Nanobody mutations against a DUF433 domain-containing protein

The target is a DUF433 domain-containing protein from Cyanophyceae: MITKELRQELLTLSPEEKTEIIQLLDGINKTPEVVGGAARIRNTRIPVWSLLQSRQMGANDLEILEAYPGLTQTDLNNAWFYAETFPAEIDLAIADNQAD

The binder starts as this nanobody, numbered sequentially along its chain: QVQLQESGGGLVQPGGSLRLSCAASGSDVSLLAIGWYRQDPGKGRELVALILPGGKAYYAGSVKGRFTISRDNAKNTVYLEMSSLKPEDTAVYYCNALDARSPSPNGFFWGQGTQVTVSS

The two are predicted to dock like this:
């Protein structure tokens, strides 16, 4: 829950600052019923855990961008930052895909 | 609505070879990220080979140089060529597909699996 103080601070931002924050916050999304609720790139169906798994298998950023023409380097940077911030979540998502 | 069907498993001697097939329907295989996983009884599934939509292939260290994943777009099928097979390669092998453009809420699809047994 956003505090009243943070909410008031956000309301004072310039239109440019609001746009930048919206782009940052929209860079990784979690939506129930979309790829099992996993963290995903923007409004795509490409989950962060899948990108990290590809990296762990040896894919570099260029190779991933070539495979998914709709992704940008900014998308990958956001995915890697998310995975560094929430490593237990991403590890669990990879393990859940391997379960069964 | 991607559906996957594995085939090609069987019994083979150590040092032998097999080719597994993962036939896809409901989507163009060239648009899918497809992985081959294997599962020992009582353990989780291990990703052993991955082919990205652009056709680039990647392998787990345990199978590098022995396994080759490839794609035949005309047959809408992904293959896993396995050579120099060892007893530790014995497992049920599954293919998995990620379809980033699927209209359904789930983007992941699994096949039913095919048994590979490497034994004398």

All structures and binding effects here are predicted by computation, not measured.

Mutant 1. Q: Binder P105, in CDR3, makes a backbone hydrogen bond to target R45. With P to I at position 105, is the binder predicted to hold on as well as before? A: No, it holds on less well. No reliable bound structure emerges, but proline's rigidity may help shape the loop. The starting design remains the baseline.

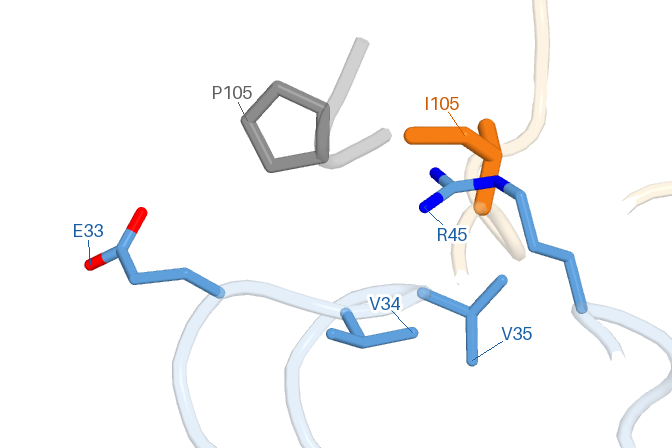
P to I at position 105, overlaid on the baseline pose near target V35 and R45, with the old side chain gray, the new one orange and target residues blue. The close-ups each come from a single predicted structure, whose polar contacts are dashed; the text follows the consensus of the predictions, so the two can differ.

Mutant 2. Q: Binder Y58, in CDR2, rests against target M57, G58, A59 and E63 and hydrogen-bonds to E63. How does predicted affinity change with Y to F at position 58? A: It falls. The new contacts are uncertain, but phenylalanine lacks the hydroxyl that probably anchors the ring to target E63.

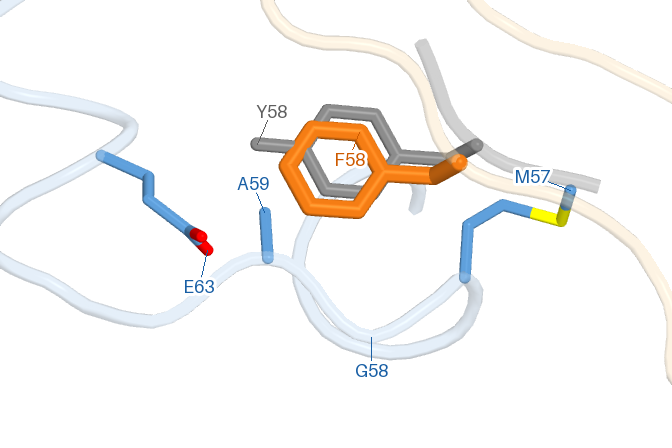
Y to F at position 58, beside target M57, G58, A59 and E63.

Mutant 3. Q: Y to D at position 58 replaces the same ring on target M57, G58, A59 and E63. Keep, cut, or indifferent? A: Cut; predicted binding worsens. The mutant cannot be placed reliably. Aspartate likely sacrifices packing and repels target E63.

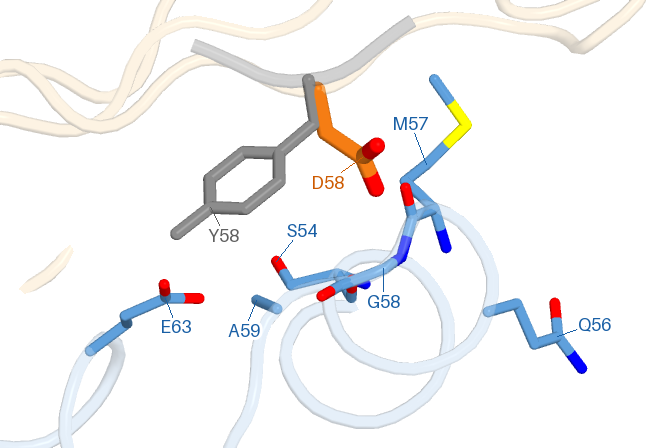
Y to D at position 58, overlaid on the baseline pose near target M57 and E63.

Mutant 4. Q: Binder K56, in CDR2, forms a salt bridge with target E63, while G107, in CDR3, grazes target V35 and R45. Do K to S at position 56 and G to F at position 107 together improve, impair, or maintain binding? A: They are predicted to impair it. With no dependable structure, lost charge and added bulk cannot be separated as causes.

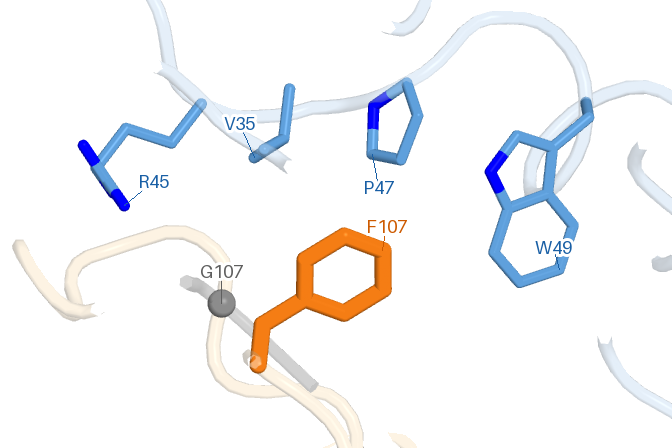
G to F at position 107, near target V35, R45, P47 and W49.

Mutant 5. Q: Binder F108, in CDR3, lies against target W49. Is F to W at position 108 tolerated without loss of affinity? A: Yes, and predicted affinity even improves. The larger ring touches target V35 as well as W49, probably burying more nonpolar surface. This becomes the baseline.

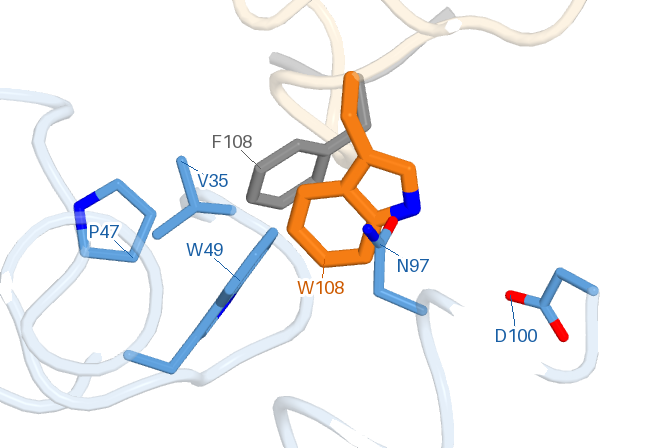
F to W at position 108, near target V35, W49 and N97.

Mutant 6. Q: Binder Y58 still covers target M57, G58, A59 and E63, hydrogen-bonding to the last. With Y to F at position 58, is this baseline predicted to hold on as well? A: No, less well. The ring keeps its neighbors but loses the hydrogen bond, suggesting that the hydroxyl matters. Binder R45 also loses contact with target D100.

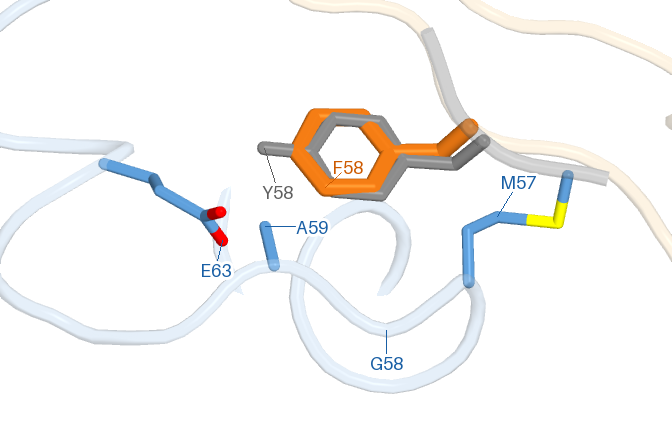
Y to F at position 58, with target M57, G58, A59 and E63.

Mutant 7. Q: Binder K56 leans on target E63 and pairs with its charge. Describe the change in predicted affinity from K to S at position 56 alone. A: It falls sharply. No trustworthy pose emerges, so the missing salt bridge is only a possible cause on this baseline.

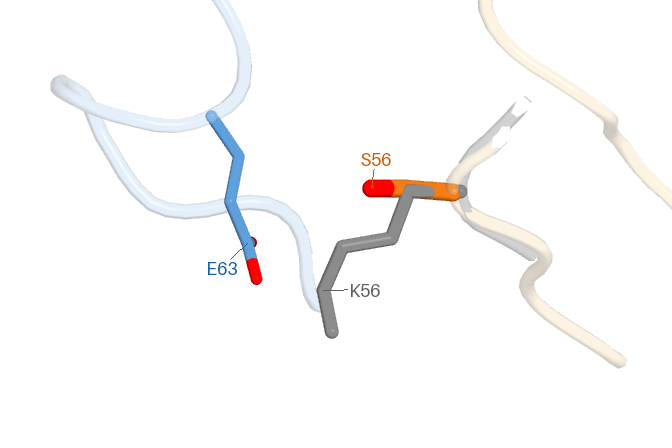
K to S at position 56, beside target E63.

Mutant 8. Q: Binder G107 only brushes target V35. What is the call on G to P at position 107: keep, cut, or indifferent? A: Keep; predicted binding improves. Proline settles against target V35, adding nonpolar contact and perhaps stiffening the loop. This is the new baseline.

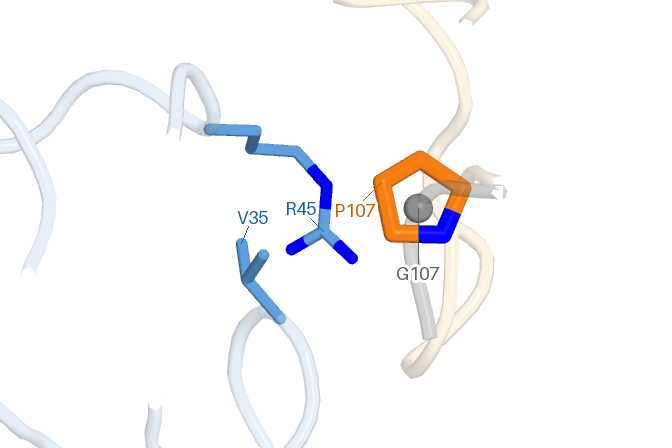
G to P at position 107, near target V35 and R45.

Mutant 9. Q: Binder P103, in CDR3, hardly reaches target R45. Estimate whether P to V at position 103 improves, impairs, or maintains binding. A: It is expected to impair binding. Valine makes equally little contact, so the contacts do not explain the loss.

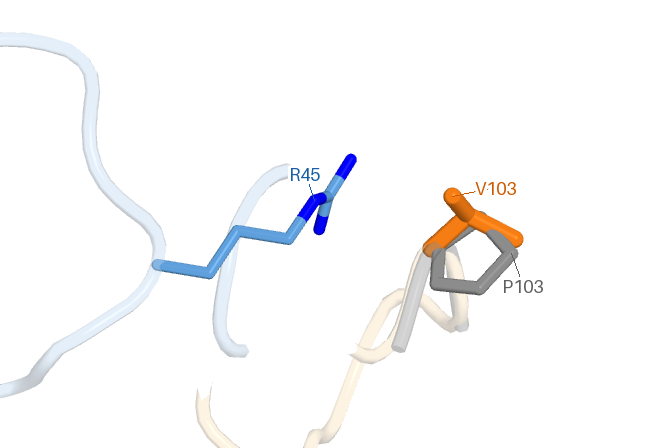
P to V at position 103, beside target R45.

Mutant 10. Q: In CDR2, binder P53 sits against target A67 and Y68, and binder Y59 skims target M57. Are P to M at position 53 and Y to I at position 59 tolerated together? A: No, much predicted affinity is lost. The bound arrangement is uncertain, and neither mutation can be blamed individually.

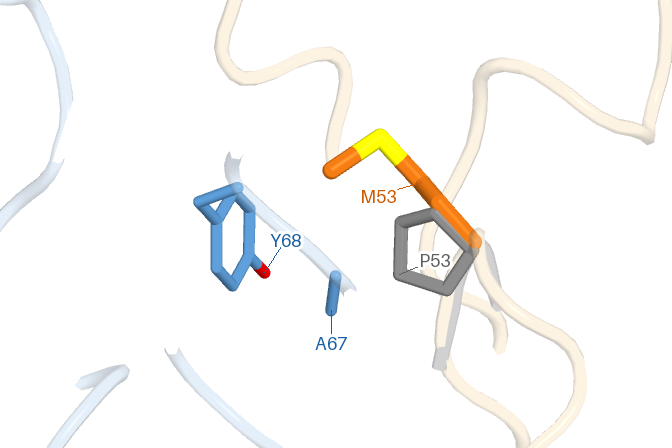
P to M at position 53, overlaid on the baseline pose near target A67 and Y68.

Mutant 11. Q: Binder W108 now touches target W49 and N97. With W to F at position 108, is the binder predicted to hold on as well? A: Yes, and even better. Phenylalanine meets target P47 and W49. Binder P107 gains contact with target R45, and binder R45 gains a backbone hydrogen bond to target Q98, while binder S102 and P105 lose theirs to target R45 and G36, respectively. The neighboring proline, absent in mutant 5, may change which ring fits best. This becomes the baseline.

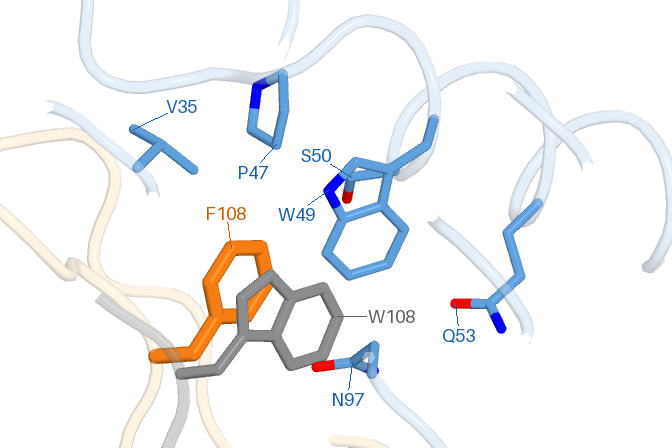
W to F at position 108, near target P47, W49 and N97.

Mutant 12. Q: Binder Y58 lies over target M57, G58 and A59 and bonds to E63. How does predicted affinity respond to Y to E at position 58? A: It falls steeply, and no convincing complex forms. Glutamate probably forfeits the ring's packing and sets a negative charge against target E63.

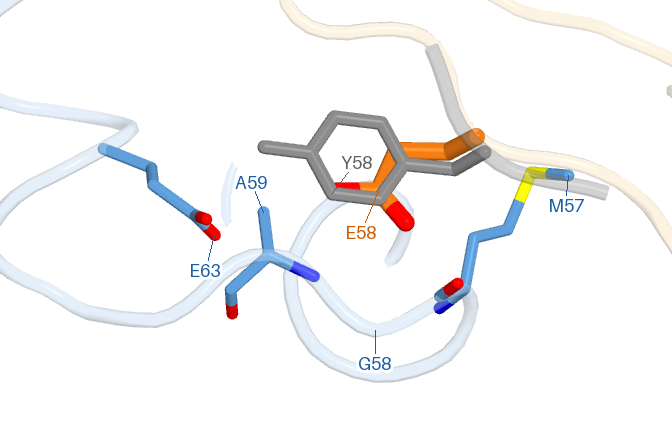
Y to E at position 58, beside target M57, G58, A59 and E63.

Mutant 13. Q: Binder L52, in CDR2, presses against target A67. Is L to S at position 52 a keep, a cut, or indifferent? A: Cut; predicted binding worsens greatly. The new contacts are unresolved, but small, polar serine presumably cannot replace leucine's hydrophobic cover.

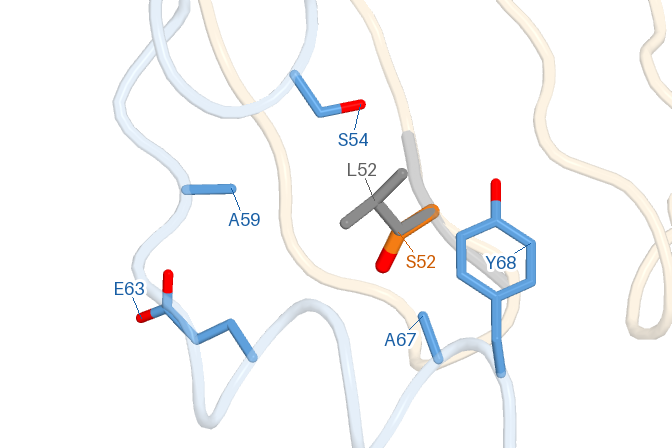
L to S at position 52, overlaid on the baseline pose near target S54, A67 and Y68.

Mutant 14. Q: Binder K56 retains its salt bridge to target E63. On the present baseline, does K to S at position 56 improve, impair, or maintain binding? A: It roughly maintains predicted binding. Serine scarcely reaches E63, and binder R45 loses its backbone hydrogen bond to target Q98. The contacts do not explain the contrast with mutant 7, though lysine's value may depend on CDR3, which has since changed. The baseline keeps K56.

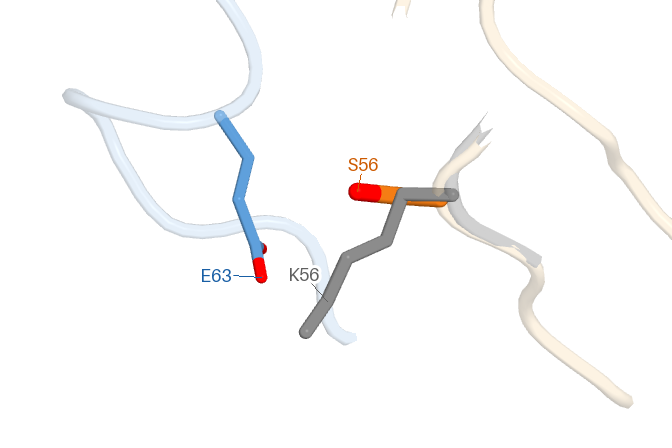
K to S at position 56, with target E63.

Mutant 15. Q: Binder K56 pairs with target E63, while L98, in CDR3, only grazes target R45, S50 and Y68. Are K to S at position 56 and L to F at position 98 tolerated together? A: Yes, and predicted affinity even improves. Binder S56 hardly touches E63, but F98 nestles against target R45, I46, P47 and Y68. Binder R45 also gains a hydrogen bond to the backbone of target D100. Since serine alone is about neutral in mutant 14, the gain likely comes from phenylalanine filling this largely nonpolar site. Both mutations enter the baseline.

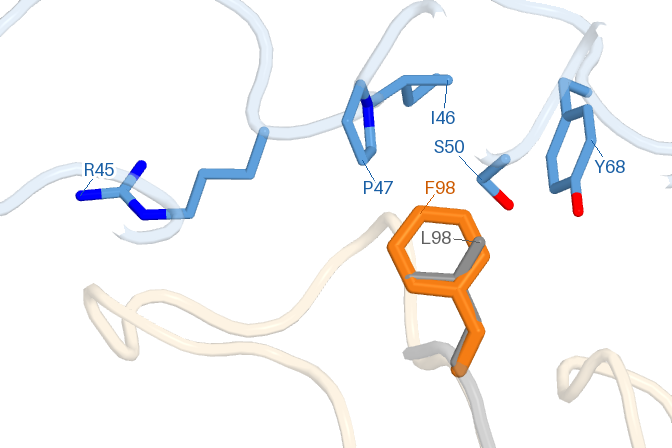
L to F at position 98, among target R45, I46, P47 and Y68.

Mutant 16. Q: Binder F98 contacts target R45, I46, P47 and Y68. With F to S at position 98, is the binder predicted to hold on as well? A: No, far less well. Serine makes no lasting contact, probably leaving the site unfilled. Binder P53 also loses target Y68, although binder W110 gains contact with target N97.

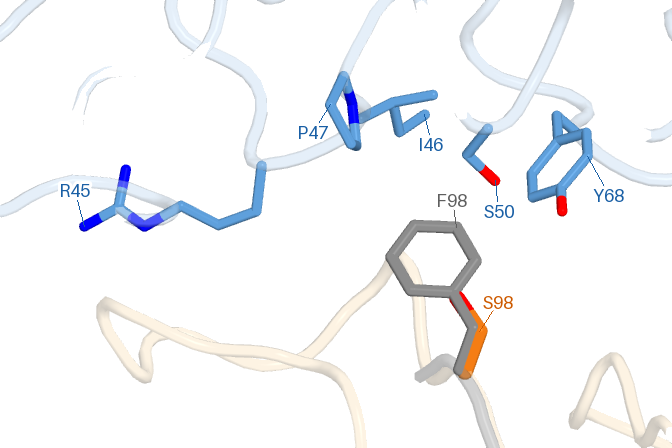
F to S at position 98, among target R45, I46, P47 and Y68.

Mutant 17. Q: Binder F108 rests on target P47, W49 and S50. Describe the change in predicted affinity from F to V at position 108. A: It falls sharply. Valine keeps only W49, and binder F98 loses target I46. Binder S102 and P105 regain backbone hydrogen bonds to target R45 and G36, but these apparently cannot replace the aromatic packing.

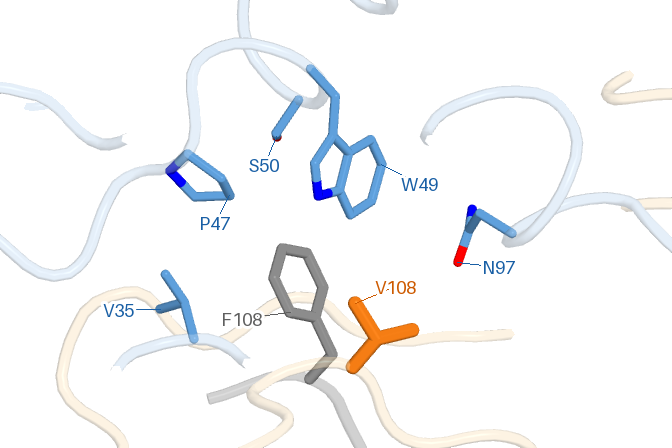
F to V at position 108, near target P47, W49 and S50.

The best design is mutant 15, predicted to bind far better than the start, with a confidently modelled interface. It carries K to S at position 56, L to F at position 98 and G to P at position 107: QVQLQESGGGLVQPGGSLRLSCAASGSDVSLLAIGWYRQDPGKGRELVALILPGGSAYYAGSVKGRFTISRDNAKNTVYLEMSSLKPEDTAVYYCNAFDARSPSPNPFFWGQGTQVTVSS

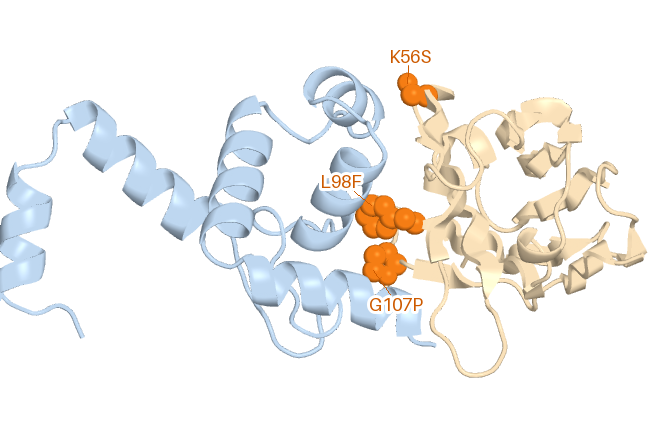
The final complex, with the target pale blue, the binder pale orange and side chains that differ from the start as orange spheres.

For this target, the predictions favor aromatic rings in CDR3: F98 against target R45, I46, P47 and Y68, and F108 against target P47, W49 and S50. They favor proline at binder position 107, against target V35, and with it phenylalanine over tryptophan at 108. They also favor retaining binder P103 and P105, in a stretch that makes backbone hydrogen bonds to target R45 and V35.

In CDR2, they favor hydrophobic L52 on target A67 and both the ring and hydroxyl of Y58 beside target E63, while the need for lysine at 56 depends on context. Binder P53 and L50 add packing, and framework Y37, R45 and L47 together contact target Q53, M57, N97, Q98 and D100, though none is tested alone. The predictions argue against acidic residues or phenylalanine at binder position 58, serine at 52 or 98, and valine at 108.